# Side-chain replacements in a nanobody against a GNAT acetyltransferase

The target is a GNAT family N-acetyltransferase from Arsenicicoccus.

Target sequence: MTDVQVTNNPEQHRYEARIDGELAGFAEYQLTDDLAEFTHTEVDPAFEGKGVGSALARYGLDDVREQGTRKVKPTCPFIKGWIERHREYEPLVYGG

Starting nanobody, numbered sequentially rather than by an antibody scheme: EVQLVESGGGLVQAGGSLRLSCVASGIIDSGSIMAWYRQPPGNERDWVATIRRDRTHYADSVKGRFTVSRDNAKNTLYLQMNSLEPEDTATYYCWDGRNQIWGQGTLVTVSS

Folding the sequences together gives this model.
């Protein structure tokens, strides 16, 4: 069973996914007072097929929702596509 | 616009070595993933190695024989290939995770 651990690294403006302590991927963001823009997502090919991208999206979107101060602007194609497949997050999207 | 150009491919006898280079025309972000892939004749493109900063990962088929490295001052990614085998014959591609672009490839042929 693969255990993907996601944390927020605000100094680097990104959510980071780790497997067994190794960085497997990240989702970069930019913040204003009212927006969290998800700008770029990478998953290391060495960790493909382990749910890394989904973990980044779920954790990052949940974190924005829980803080309650921002809407999401998904300019990153991965996060945008992920929201399209998980429409329960659409109310969090700016303009949605 | 970033472009990637591979070089260093050629014909080599089994047991030999080659070093491939991938030169980027723009700035490489060392915090992003770069990778080598290869496409054997008539087959799909397979992942070979990944590098981000000083962290590297390798496909099982090349561990101990191949080494990926990066020279950020030269915007260049390297693949050192030792103990080459005929099954290593492929077109080798460089990939840049920041821009999600591929190079044009360099052919490596390993003869027995």

All structures and outcomes here are computed, so any statement about binding reflects a prediction rather than a measurement.

## G97S

The G97S mutant scores below the starting design. In the nanobody's CDR3, Gly97 only grazes the target's His40 and Glu42, whereas serine rests against Glu42 and hydrogen-bonds to it. Meanwhile the target's Pro45 loses the nanobody's Ile33 and gains its Trp95. These contacts don't clearly explain the drop, and the starting sequence remains the working design.

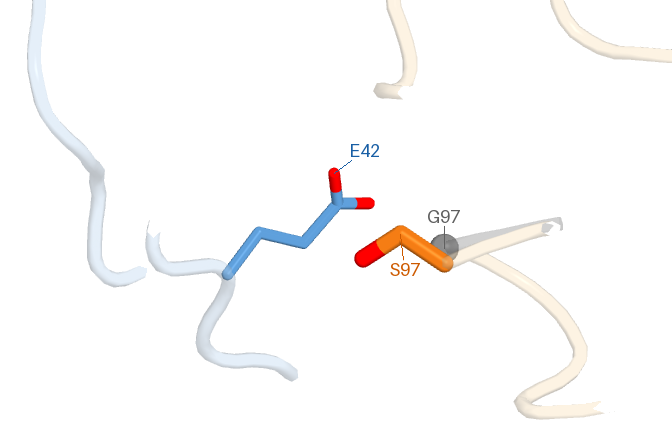
G97S beside the target's Glu42, with the old side chain in gray, the new one in orange and target residues in blue. Only one of the repeated predictions is pictured each time, with dashes for its possible hydrogen bonds; the text follows the consensus of the predictions, so the two can differ.

## T50M + R55H

Together, T50M + R55H score below the working design and are set aside. Both lie in CDR2. Methionine touches the target's Asp44 and Pro45 but lacks the hydroxyl with which Thr50 bonds to Asp44. Histidine gives up Arg55's salt bridge to the target's Glu22. Either loss could matter, and a new backbone hydrogen bond from Gly97 to the target's His40 apparently doesn't compensate.

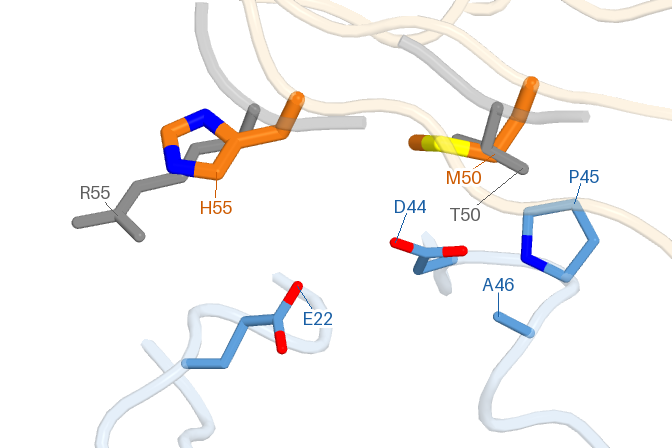
T50M + R55H with the target's Glu22, Asp44, Pro45 and Ala46.

## R52Y + R55K

With R52Y + R55K, the mutant scores above the working design and takes its place. Arg52 in CDR2 lies against the target's Leu23, but its positive charge sits close to the target's Arg14. Tyrosine hydrogen-bonds to Arg14 instead, and lays its ring against both Leu23 and Phe26.

Lys55 has no lasting contact, so the salt bridge to the target's Glu22 goes, as does Ser32's hydrogen bond to the target's Glu42. Relieving the repulsion and covering a hydrophobic patch probably outweigh those losses, though neither replacement is tested alone.

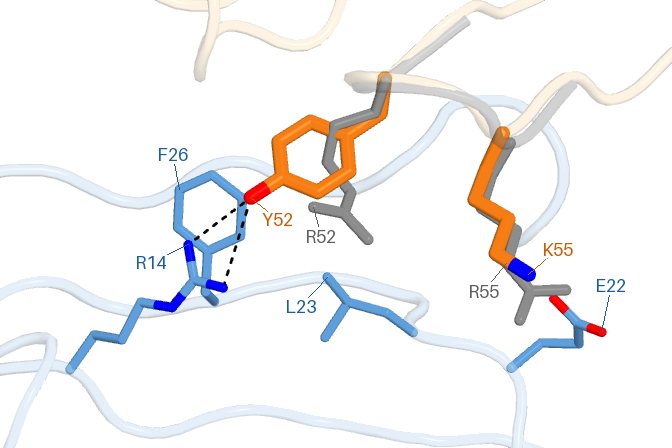
R52Y + R55K with the target's Arg14, Glu22, Leu23 and Phe26.

## Y52F + R98K

Y52F + R98K scores far below the working design, and neither replacement is kept. Phenylalanine still covers the target's Leu23 and Phe26 but has no hydroxyl for Arg14. In CDR3, Arg98 pairs with the target's Glu28 and leans on His40, while the shorter lysine only brushes His40 and Glu42. Both replacements look conservative, yet each removes a polar link, and their costs can't be separated.

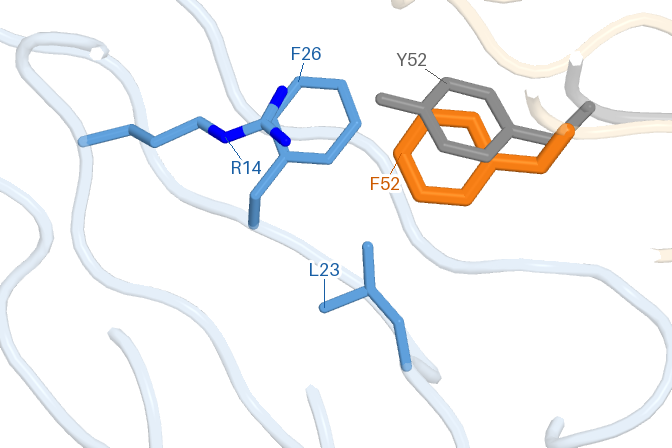
Y52F with the target's Arg14, Leu23 and Phe26.

## N99G

N99G scores about level with the working design, which keeps Asn99. Neither side of this CDR3 replacement makes steady contact with the target, which probably explains the indifference.

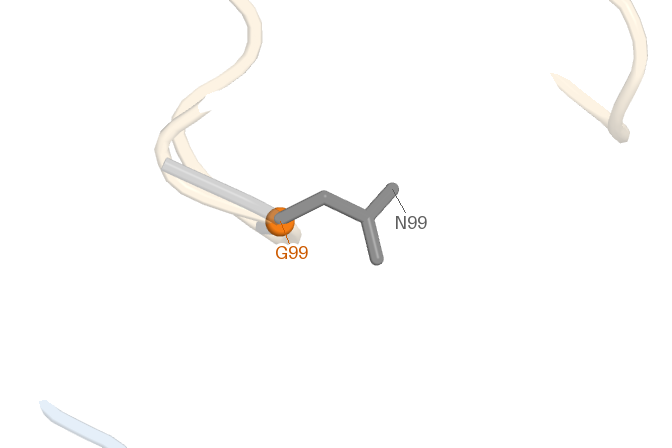
N99G, with no target residue near enough to be drawn.

## G97S with Tyr52 and Lys55 in place

This time G97S scores above the working design and is carried forward. As before, serine turns a glancing contact with the target's Glu42 into a hydrogen bond, and now the neighbouring Arg98 also settles against that glutamate. The two G97S mutants differ only at nanobody positions 52 and 55, so the serine's predicted value depends on the rest of the interface, even when it makes the same bond.

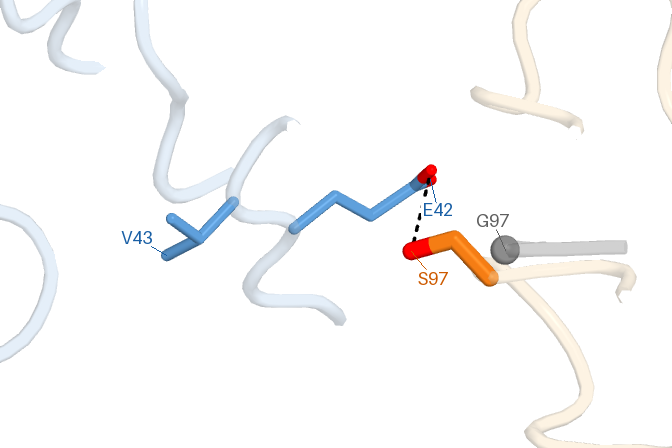
G97S near the target's Glu42 and Val43.

## G31D + S97G

The pair G31D + S97G scores below the working design and is dropped. Aspartate at CDR1 position 31 comes near the target's Arg14 and Phe26 but forms no salt bridge, making contact as faint as glycine's. Removing Ser97 undoes its hydrogen bond to the target's Glu42 and Arg98's packing there. That reversal could account for the decline, leaving the aspartate's own effect uncertain.

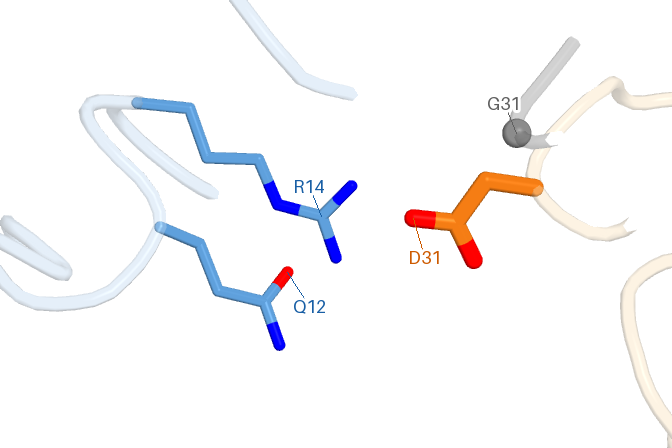
G31D near the target's Gln12 and Arg14.

## R98W

On its own, R98W scores below the working design, so arginine stays. Arg98 by now forms salt bridges with the target's Glu28 and Glu42. Tryptophan lies against both and hydrogen-bonds to the target's His40, but it is neutral. Between two carboxylates, a positive charge seems more useful than a broad aromatic surface.

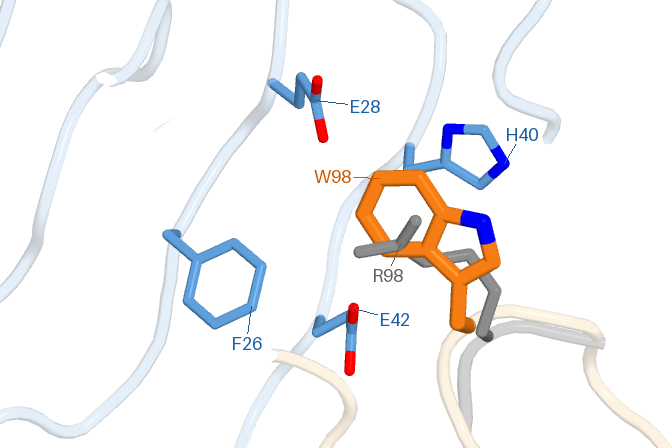
R98W among the target's Phe26, Glu28, His40 and Glu42.

## I33M

The I33M mutant scores above the working design and succeeds it. Ile33 in CDR1 touches the target's Phe26, Glu42, Val43 and Asp44, with a backbone hydrogen bond to Glu42. Methionine keeps only Val43 and Asp44, and the nanobody's Ser97 and Arg98 pack less against Glu42. Elsewhere, its Arg53 gains a hydrogen bond to the target's Gln12. A flexible, unbranched side chain may let the nanobody seat differently, but the contacts alone don't explain the gain.

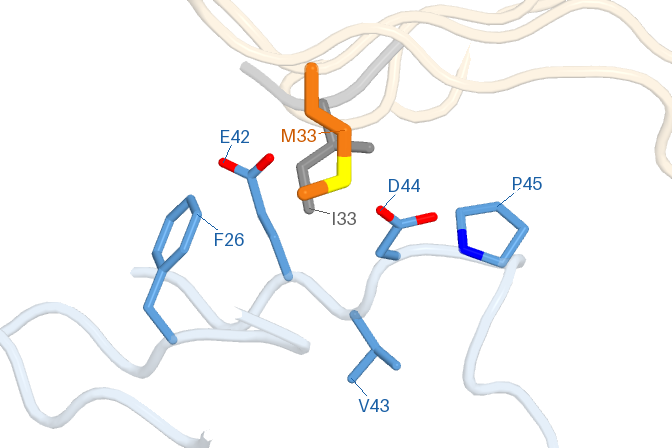
I33M with the target's Phe26, Glu42, Val43, Asp44 and Pro45.

## M33I + H57K

Combining M33I + H57K gives a mutant that scores far below the working design, and it is discarded. Isoleucine regains most of its earlier contacts, while Arg53 lets go of the target's Gln12. In CDR2, His57 hydrogen-bonds to the target's Glu22 and Asp44. Lysine keeps the packing on Ala46 and Phe47 and forms a salt bridge with Asp44, but misses Glu22. The fall is larger than the earlier gain from I33M, suggesting that histidine suits this spot better than lysine does.

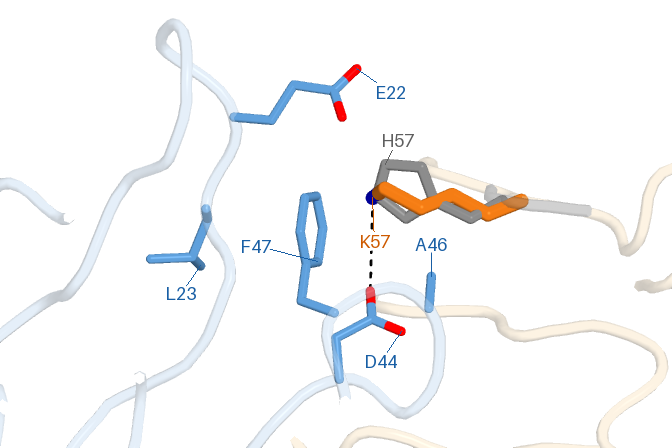
H57K with the target's Glu22, Leu23, Asp44, Ala46 and Phe47.

## T50V + Y52K

T50V + Y52K scores far below the working design and goes no further. The prediction gives no reliable placement for this nanobody, so its new contacts are unknown. Chemistry suggests two problems: valine has threonine's shape without the hydroxyl that bonds to the target's Asp44, and lysine would return a positive charge to the vicinity of the target's Arg14.

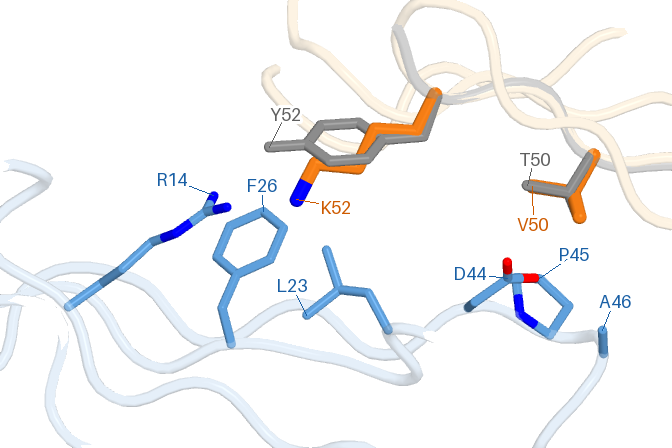
T50V + Y52K laid onto the earlier design's pose, near the target's Arg14, Leu23, Phe26 and Asp44.

## Y52A + S97A

The double alanine mutant, Y52A + S97A, also scores far below the working design, which stands. Ala52 hardly reaches the target's Arg14 and Leu23, giving up tyrosine's hydrogen bond and ring packing. Ala97 touches the target's Glu42 but cannot bond to it through its side chain. The nanobody's Met33 and Arg98 gain contacts with Glu42, apparently too little to offset the combined loss.

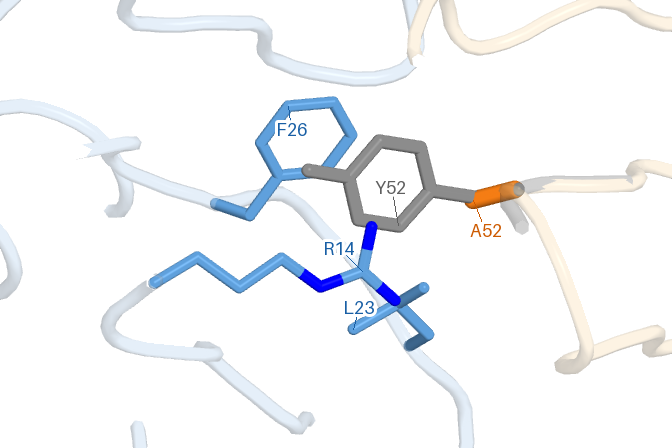
Y52A with the target's Arg14, Leu23 and Phe26, the old binder laid onto the new pose.

## W95M + S97Q

With W95M + S97Q, the mutant scores far below the working design and is not adopted. Trp95 in CDR3 packs against the target's Pro45, a contact methionine fails to hold. The longer Gln97 bonds to the backbone of the target's Val43 instead of to Glu42. Although the nanobody's Met33 picks up Phe26 and Glu42 on the target, both CDR3 positions lose their partners, and either could be responsible.

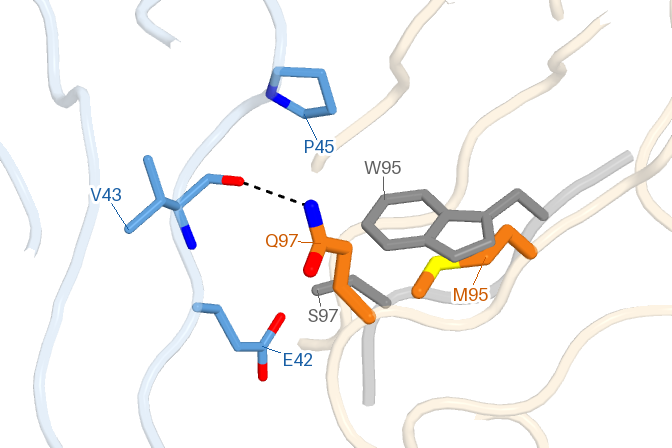
W95M + S97Q with the target's Glu42, Val43 and Pro45.

## W95V

W95V alone scores far below the working design, so Trp95 remains. Valine makes no sustained contact with the target's Pro45. The effects also spread: the nanobody's Met33 leaves the target's Val43, and its Arg98 loses the salt bridge to Glu42. This suggests that the large indole both covers the proline and helps position other interface side chains.

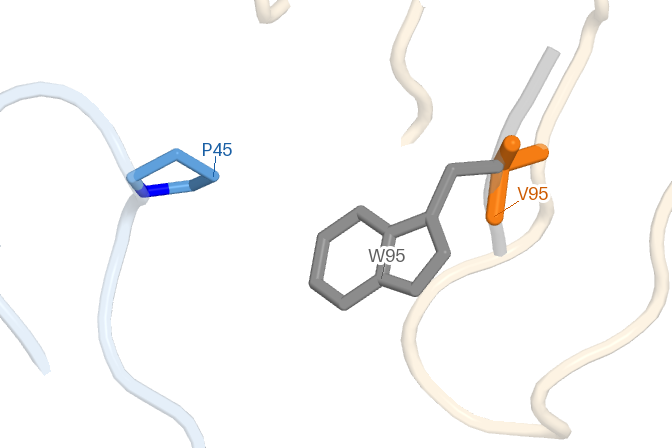
W95V near the target's Pro45.

## T50I

The single replacement T50I scores far below the working design and is rejected. As with the mutant containing Val50, no dependable pose emerges. Isoleucine would put a bulkier, nonpolar group where threonine bonds to the target's Asp44. Every mutant lacking that hydroxyl has fared worse, which suggests that the carboxylate needs a polar partner here.

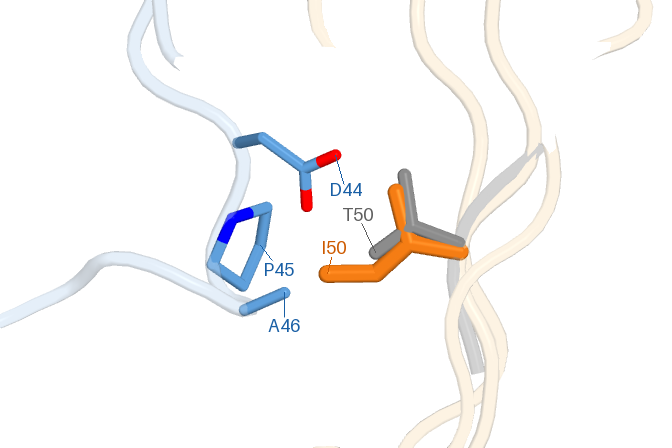
T50I laid onto the earlier design's pose, beside the target's Asp44, Pro45 and Ala46.

## W95Y

Like W95V, W95Y scores far below the working design and is left behind. Tyrosine is aromatic, yet it too fails to stay on the target's Pro45. The nanobody's Met33 again loses the target's Val43, and Arg98 comes away from His40. Tryptophan's particular size and shape appear to matter more than simply having a ring.

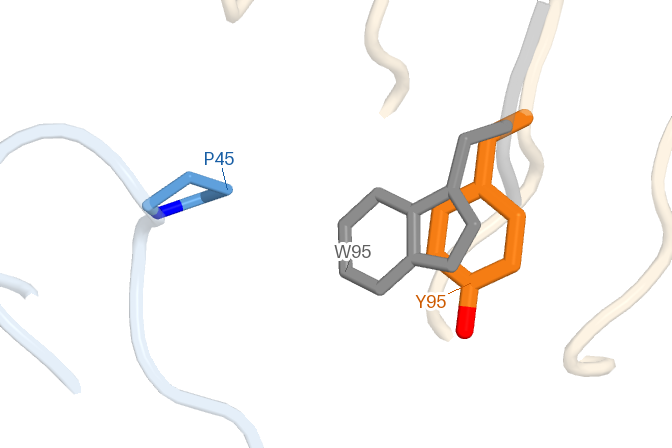
W95Y near the target's Pro45.

## The resulting design

The best design carries I33M + R52Y + R55K + G97S. It scores far above the starting nanobody, and its interface is predicted with confidence.

Its sequence is: EVQLVESGGGLVQAGGSLRLSCVASGIIDSGSMMAWYRQPPGNERDWVATIYRDKTHYADSVKGRFTVSRDNAKNTLYLQMNSLEPEDTATYYCWDSRNQIWGQGTLVTVSS

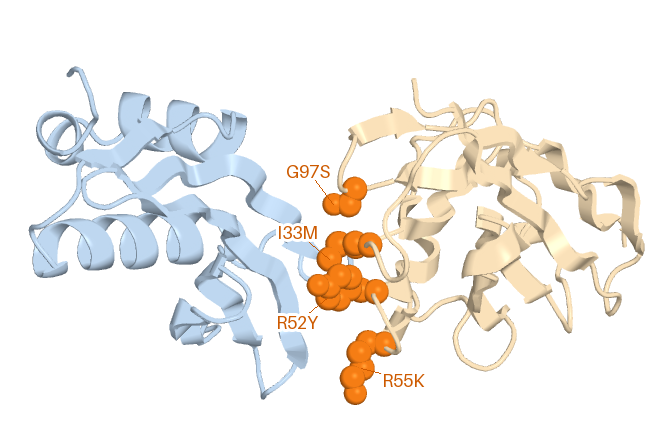
The whole final complex, with the target in pale blue, the nanobody in pale orange and side chains that differ from the start as orange spheres.

## What this target wants from a binder

The predictions favor well-placed polar partners for the target's acidic strand residues. On the nanobody, Thr50 offers a small hydroxyl to Asp44, His57 links Glu22 and Asp44, and Arg98 spans Glu28 and Glu42. Ser97 adds a bond to Glu42, though it helps only after the CDR2 replacements.

Around these, the models favor nonpolar cover. The nanobody's Trp95 and its framework residues Tyr37 and Trp47 pack on the target's Pro45, while a flexible Met33 lies along Val43 and Asp44. At nanobody position 52, tyrosine serves two purposes, covering the target's Leu23 and Phe26 and bonding to Arg14.

The predictions argue against nonpolar side chains at nanobody position 50, smaller ones at 95 and removal of the charge at 98. With less certainty, since these come from paired replacements, they also disfavor a positive charge at 52 and lysine in place of His57 or Arg98.